# Tuning a nanobody against immunity protein 50

The target is immunity protein 50 of a polymorphic toxin system.

Target sequence: MSWAVYAMRGPGGIRRLDDVPVDYEPPSVGTATEVVAAVREVVPDVDTSKPSWLALRSADFDVEMTIGKGVEVHDITFYLNDGPRSIPIVMEISRKLGVTPYDTESGNFLTEESRPPVPPPMEPDEIKMNKPKWWKFGRK

Starting nanobody, numbered sequentially along the chain: QLQLVESGGGLVQAGGSLRLSCTASGSYYAVGWFRQGPGKEREFVAYIFWNGRVMYYADSVKGRFTISRDNAKNTLYLQMNSLKSEDTAVYYCAARLRAGSYFSVWGKGTRVTVSS

Here is the predicted structure of the unmutated complex.
Amino acid sequence: MSWAVYAMRGPGGIRRLDDVPVDYEPPSVGTATEVVAAVREVVPDVDTSKPSWLALRSADFDVEMTIGKGVEVHDITFYLNDGPRSIPIVMEISRKLGVTPYDTESGNFLTEESRPPVPPPMEPDEIKMNKPKWWKFGRK
Amino acid sequence: QLQLVESGGGLVQAGGSLRLSCTASGSYYAVGWFRQGPGKEREFVAYIFWNGRVMYYADSVKGRFTISRDNAKNTLYLQMNSLKSEDTAVYYCAARLRAGSYFSVWGKGTRVTVSS
């Protein structure tokens, strides 16, 4: 399962992805051409053969990223196929593009300590379907 | 309270296609599909984030299944193509209400049977 990291120019003062207003419209990062050029400066062998997608593959990382189909890029999703090994390249590209990368699993900023998702508990428990203890953290 | 209602299950021949739907009564952080085959543990299939742009797929369904949503109808879809007998399962819609949480809201499931 690929690990998704969502990156955008965020509203200031927001530290968690699930606190970003649902109707927030991120400012443009630049044109698709400018974004591809910036990525190529970091990863010269970037594969751009598929429209709106960039594939970044080496011995040290395995990442696909989507920049959307419009002329202007407003957000970026990175799909990390090689777990935490790909974090450094994602953080470097994010710095170059001036975007804040969020780990979509935790909702926190991406850091070198971020880890890909573990499989979540998936069984409905007829007695325990009400409220497992871990979900209480999101109610305050 | 968020509720999820699945539909679209049925009997289909191997190699065929089927589209599942899940209608949500409220907001969520992420929503997706899990399945449980006969005698097997429930497993992750796919999920999509509230913004419709971030999607996860299990390796076993990549390239064959597509998750999507219709924001106006608050409805999640799973398009299943190139179905195999091992895709036979009860498919559950499930939602996460916050980042970092487990999938805490579950539908009752819809049955998919793939015959050879």

All structures and outcomes here come from computation, not from experiment.

## Candidate 1

The binder changes Tyr29 to Ser, Val54 to His and Arg98 to Asn, one in each binding loop (CDR). On the target, the tyrosine meets Asp18 and Thr104, the valine rests against Tyr6 and Thr77, and the arginine salt-bridges Asp18 and Asp19.

Predicted affinity stands far below that of the running best, the starting design. No reliable pose emerges; losing packing and charge pairing together may be responsible.

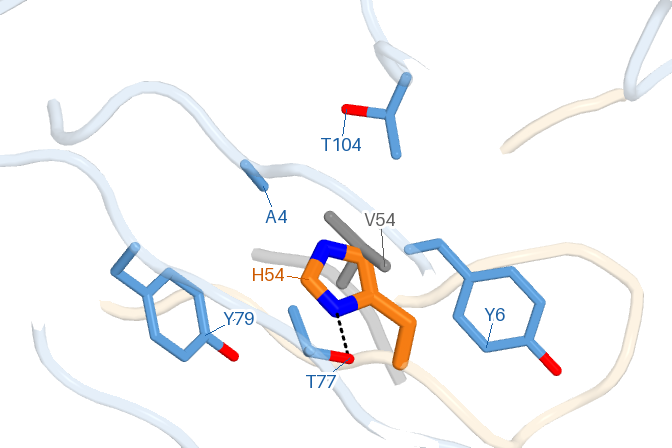
Val54 to His near target Tyr6 and Thr77, with the old side chain gray, the new orange and target residues blue. In every panel, a dashed line is a polar contact in that particular model; the text goes by what most predictions agree on, which may be fewer bonds.

## Candidate 2

The substitutions are Asn51 to Asp, Tyr56 to Asn and Ser104 to Asp. Binder Asn51 and Ser104 only graze the target, while Tyr56 covers target Met1 through Ala4 and hydrogen-bonds to Ala4 and Thr104.

This binder should, by prediction, bind far less avidly than the running best. Its placement is uncertain, but asparagine probably cannot replace the ring's broad packing.

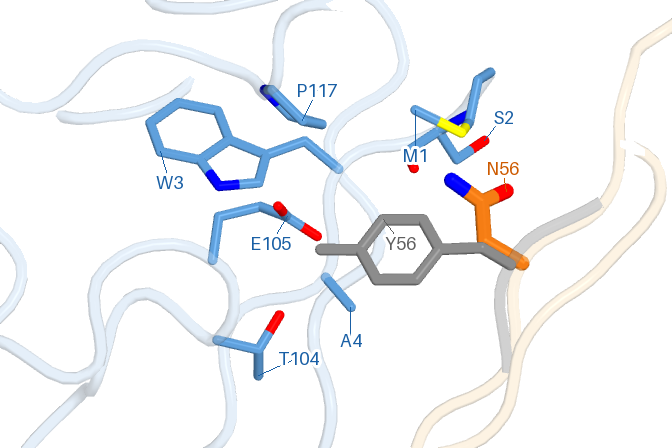
Tyr56 to Asn, overlaid on the earlier pose, near target Met1 through Ala4.

## Candidate 3

Tyr29 to Trp enlarges a CDR1 ring that lies against target Asp18 and hydrogen-bonds to the Thr104 backbone.

The variant is predicted to perform worse than the running best, without a dependable pose. Tryptophan is bulkier and lacks the hydroxyl, suggesting that aromatic character alone is insufficient here.

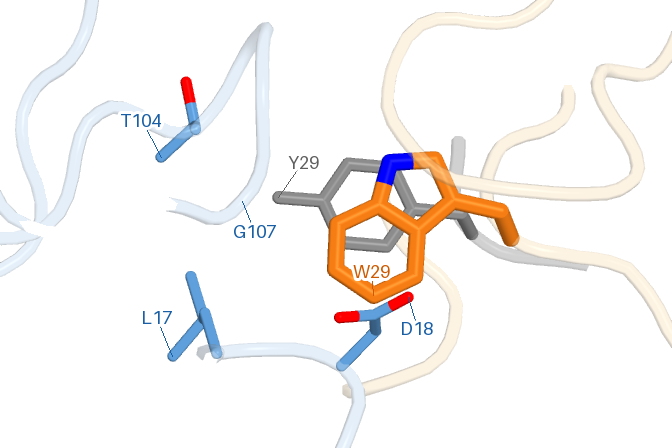
Tyr29 to Trp near target Asp18 and Thr104.

## Candidate 4

This candidate combines Phe49 to Lys, Val54 to Ile and Phe103 to Ile. The old residues respectively contact target Thr104, lean on Tyr6 and Thr77, and brush Pro120 and Pro121.

Computed affinity stands below that of the running best, and the pose is unresolved. Burying lysine's charge could be costly, though neither isoleucine can be excluded as a cause.

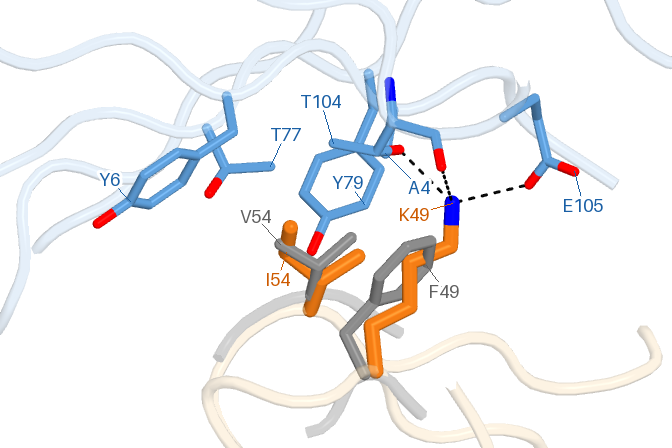
Val54 to Ile and Phe49 to Lys near target Tyr6, Thr77 and Thr104.

## Candidate 5

The substitutions are Tyr47 to Met, Phe49 to Leu and Tyr102 to Leu. Tyr47 hydrogen-bonds to target Glu105, Phe49 contacts target Thr104, and Tyr102 lies against target Pro121.

This binder is expected to bind more avidly than the running best, and replaces it. In a shifted pose, Leu49 still meets target Thr104, but Met47 and Leu102 have no lasting partners, and binder Arg96 loses its hydrogen bond to the target's Glu105 backbone. These contacts do not explain the gain.

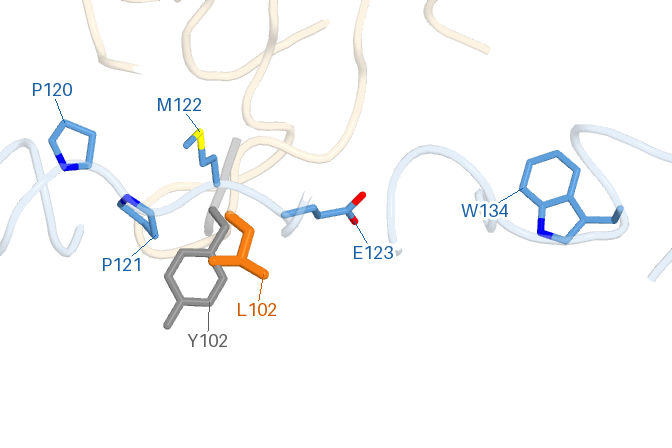
Tyr102 to Leu near target Pro121 and Met122.

## Candidate 6

Ala99 to Arg alters a CDR3 residue that nestles against target Asp18 and uses its backbone to hydrogen-bond to Arg16 and Asp18.

The variant is modelled to perform far worse than the running best, with no trustworthy pose. Arginine may be too large for this close approach, or be repelled by target Arg16.

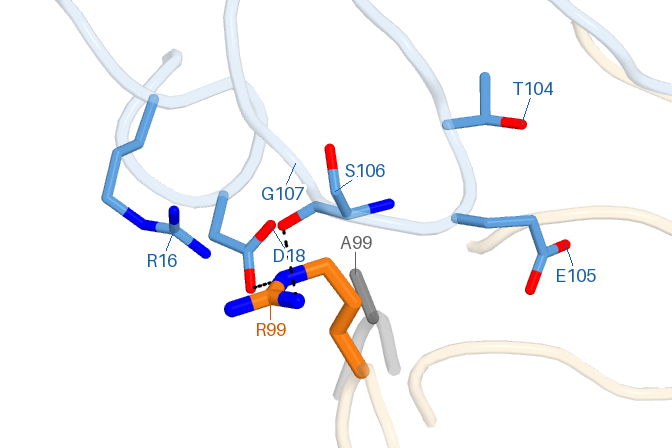
Ala99 to Arg near target Arg16 and Asp18.

## Candidate 7

Tyr29 to Val accompanies Arg53 to Tyr and Gly100 to Phe. Tyr29 contacts target Asp18 and Thr104, Arg53 salt-bridges target Asp75, and Gly100 shares a backbone hydrogen bond with target Glu105.

Predicted affinity stands far below that of the running best. No clear pose forms. Valine lacks the hydroxyl, tyrosine lacks the charge, and phenylalanine may crowd the backbone, so each could contribute.

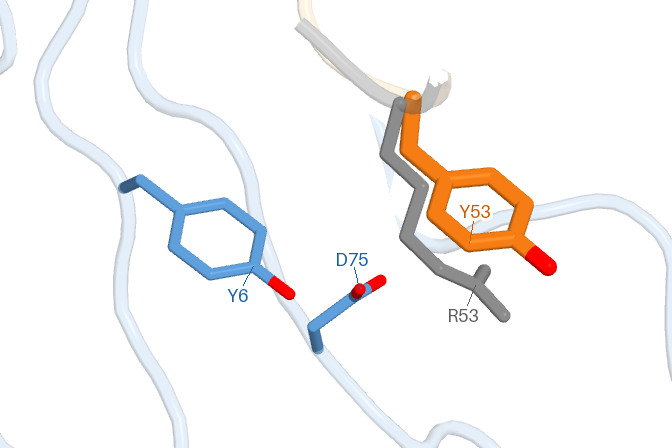
Arg53 to Tyr, overlaid on the earlier pose, near target Tyr6 and Asp75.

## Candidate 8

The substitutions are Arg53 to Phe, Tyr56 to Pro and Gly100 to Ile. The old residues engage target Asp75, the N-terminus and Thr104, and the Glu105 backbone, respectively.

This binder is expected to bind far less avidly than the running best and cannot be placed reliably. Nonpolar replacements plausibly disrupt polar contacts at all of these sites.

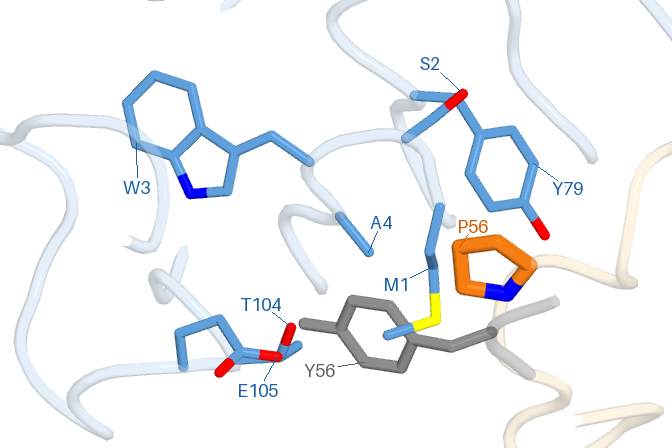
Tyr56 to Pro near target Met1, Ser2, Ala4 and Thr104.

## Candidate 9

Arg96 to Gly removes the CDR3 side chain that salt-bridges target Glu105.

The variant is predicted to perform far worse than the running best, with no settled pose. The charge pair probably matters, although glycine may also loosen the loop.

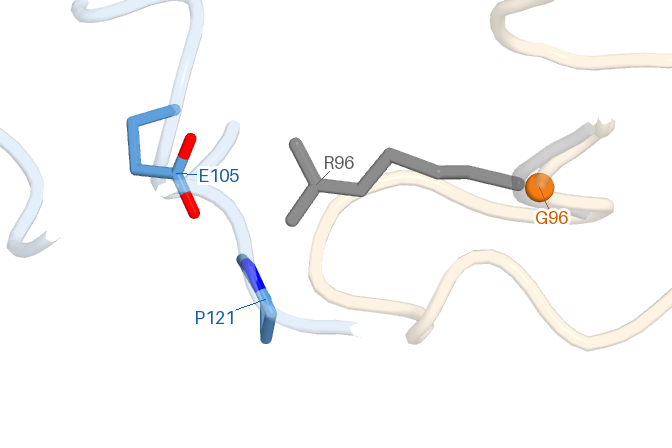
Arg96 to Gly, overlaid on the earlier pose, near target Glu105 and Pro121.

## Candidate 10

Leu102 to Tyr restores the original CDR3 residue where leucine has no persistent target contact.

Computed affinity stands above that of the running best, so the substitution is kept. The pose adjusts and Tyr102 meets target Trp135. Its larger ring likely reaches a surface that leucine misses.

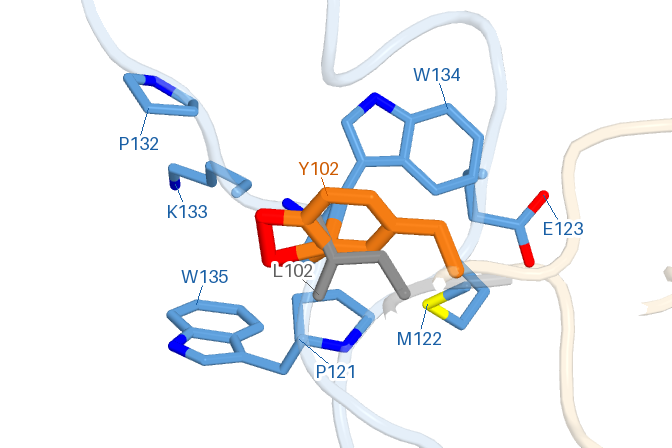
Leu102 to Tyr near target Pro121 and Trp135.

## Candidate 11

CDR3 changes Arg98 to Lys, Tyr102 to Pro and Phe103 to Tyr. Arg98 pairs with target Asp18 and Asp19 near the like-charged Arg16, while the rings contact target Trp135 and Phe137.

This binder is expected to bind about as avidly as the running best, which stays. In a shifted pose, Lys98 only grazes target Asp18, Pro102 and Tyr103 lack stable partners, and Tyr56 loses its hydrogen bond to target Thr104. The tolerance is unexplained, but suggests these contacts are not indispensable.

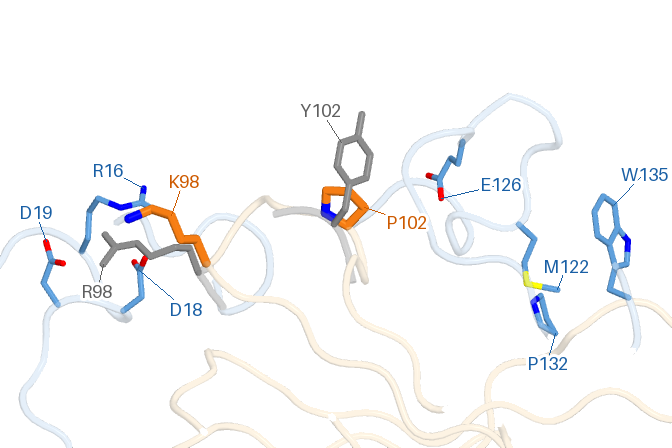
Arg98 to Lys and Tyr102 to Pro near target Asp18, Asp19 and Trp135.

## Candidate 12

Arg96 to Gly recurs, now with binder Tyr102 present. The arginine being replaced still pairs with target Glu105.

The variant is modelled to perform far worse than the running best and lacks a convincing pose. The restored ring apparently cannot compensate for losing arginine.

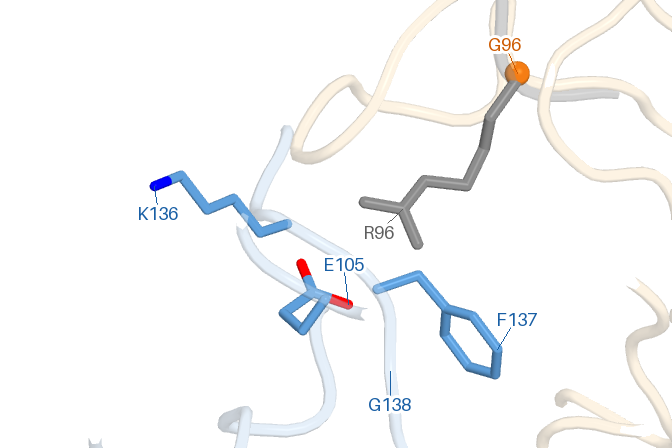
Arg96 to Gly, overlaid on the earlier pose, near target Glu105 and Phe137.

## Candidate 13

Phe103 to Trp enlarges the CDR3 ring resting against target Phe137.

Predicted affinity stands roughly level with that of the running best, and the substitution is not kept. As the pose moves, Trp103 meets target Pro121 and Met122 and hydrogen-bonds to the proline's backbone, while binder Tyr102 reaches target Glu123. This may simply trade one patch for another.

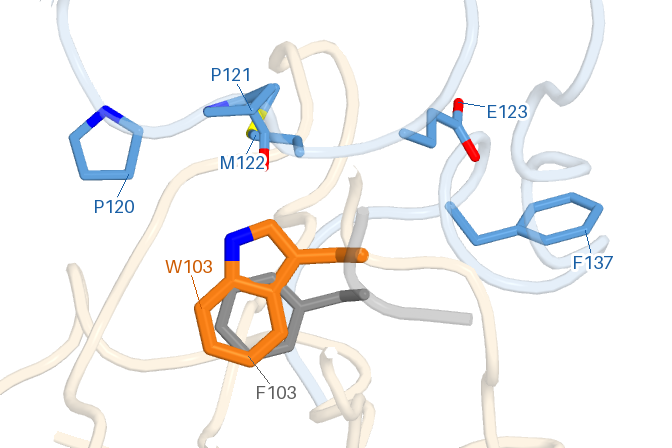
Phe103 to Trp near target Pro121, Met122 and Phe137.

## Candidate 14

Met47 to Tyr reverts a residue at the edge of CDR2 that now contacts target Phe137.

This binder is expected to bind about as avidly as the running best, so Met47 stays. The pose shifts, and Tyr47 regains its hydrogen bond to target Glu105 while Asn51 loses its own to target Tyr6, perhaps an even exchange. This candidate differs from the start only by Phe49 to Leu, which points to that substitution as the source of candidate 5's gain.

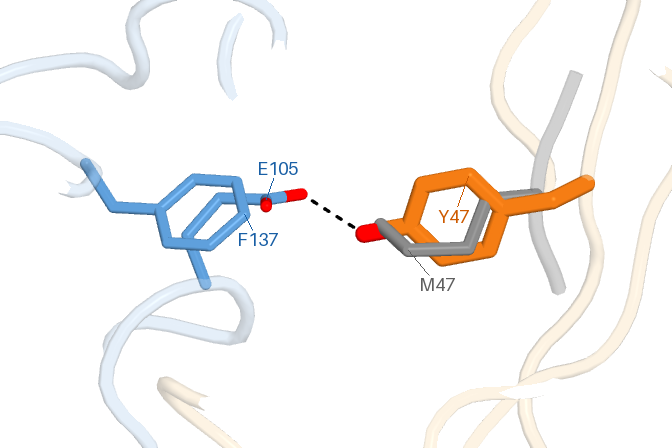
Met47 to Tyr near target Glu105 and Phe137.

## Candidate 15

The substitutions are Arg96 to Thr, Tyr102 to Pro and Phe103 to Pro. The old residues engage target Glu105, Trp135 and Phe137, respectively.

The variant is predicted to perform far worse than the running best, with no reliable placement. Losing Arg96 may suffice, as with glycine, and consecutive prolines could also distort CDR3.

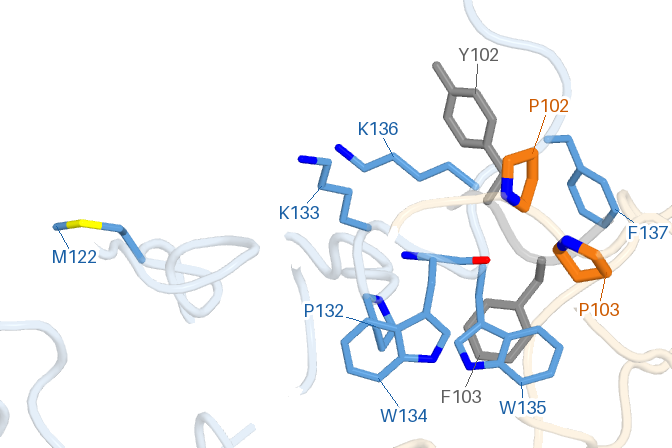
Tyr102 to Pro and Phe103 to Pro near target Trp135 and Phe137.

## Candidate 16

Ala30 to Leu accompanies Met55 to Pro and Phe103 to Trp. Ala30 has no regular target partner, the Met55 backbone hydrogen-bonds to target Tyr79, and Phe103 contacts target Phe137.

Computed affinity stands above that of the running best, and all three are kept. Leu30 remains unengaged, Pro55 preserves the backbone bond, and Trp103 skims target Pro120 through Met122. In the shifted pose, Leu49 moves from target Thr104 to Tyr6, Trp50 gains target Val20, and Tyr56 exchanges its contacts with target Ala4 for a hydrogen bond to the Ser2 backbone.

Trp103 alone was neutral, so the other substitutions or the combination probably help, perhaps by reshaping the loops.

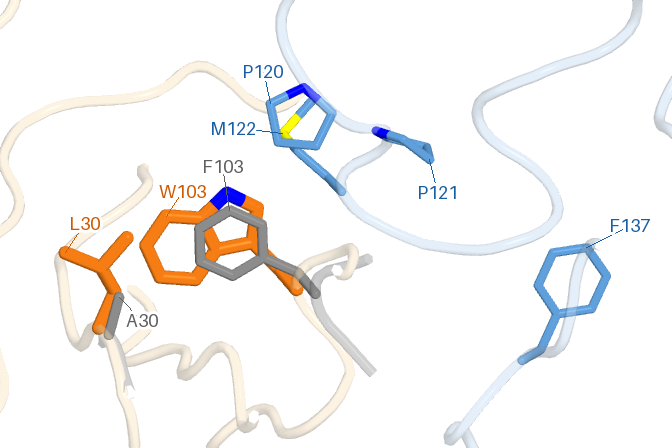
Phe103 to Trp and Ala30 to Leu, with target Pro120, Pro121, Met122 and Phe137.

## Candidate 17

The substitutions are Asn51 to Trp, Ala99 to Tyr and Tyr102 to Ser. Asn51 hydrogen-bonds to target Tyr6, Ala99 sits against target Asp18, and Tyr102 contacts target Pro121, Pro124 and Trp135.

This binder is expected to bind far less avidly than the running best, and its pose is uncertain. Large rings may crowd the tight sites, while serine offers little packing.

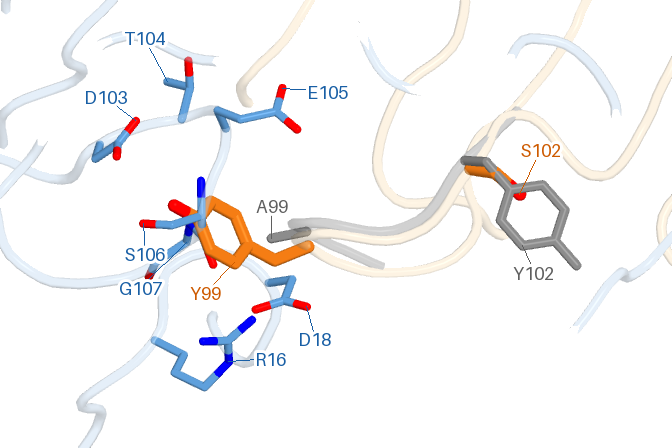
Ala99 to Tyr and Tyr102 to Ser, overlaid on the earlier pose, with target Arg16, Asp18 and Glu105.

## Candidate 18

Arg53 to Asn joins Val54 to Ser and Ala99 to His. Arg53 and Val54 cover target Tyr6, Asp75 and Thr77, while Ala99 meets target Asp18.

The variant is predicted to perform far worse than the running best, without a dependable pose. Crowding at binder position 99 again fits, though lost charge and packing in CDR2 could also contribute.

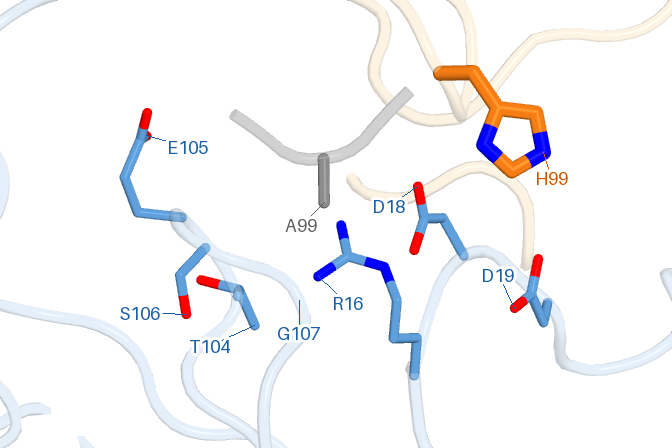
Ala99 to His, overlaid on the earlier pose, near target Arg16, Asp18 and Asp19.

## What the target wants

The overall best is candidate 16: QLQLVESGGGLVQAGGSLRLSCTASGSYYLVGWFRQGPGKEREFVAMILWNGRVPYYADSVKGRFTISRDNAKNTLYLQMNSLKSEDTAVYYCAARLRAGSYWSVWGKGTRVTVSS

It carries Ala30 to Leu, Tyr47 to Met, Phe49 to Leu, Met55 to Pro and Phe103 to Trp. It is predicted to bind far better than the start, with moderate confidence in the modelled interface.

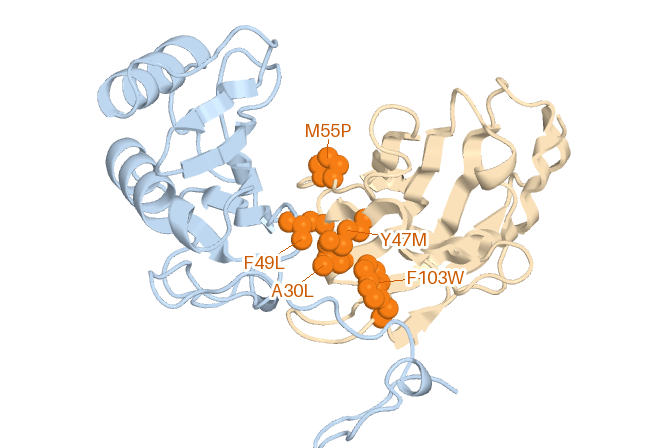
The final complex, with the target pale blue, the binder pale orange and side chains differing from the start as orange spheres.

The predictions most clearly favor binder Arg96 opposite target Glu105, a small Ala99 against target Asp18, and Tyr29 hydrogen-bonding to the target's Thr104 backbone. They also prefer leucine to phenylalanine at binder position 49 and tyrosine to leucine at 102. Combined substitutions less directly support keeping the binder's positive Arg53, compact nonpolar Val54, aromatic Tyr56 and minimal Gly100. Positions 47 and 103 accept some alternative large side chains, and 98 appears to tolerate lysine.

The predictions argue against removing Arg96, enlarging position 99 or replacing Tyr29 with tryptophan. More tentatively, they disfavor bulk at binder position 100 and charge at 49.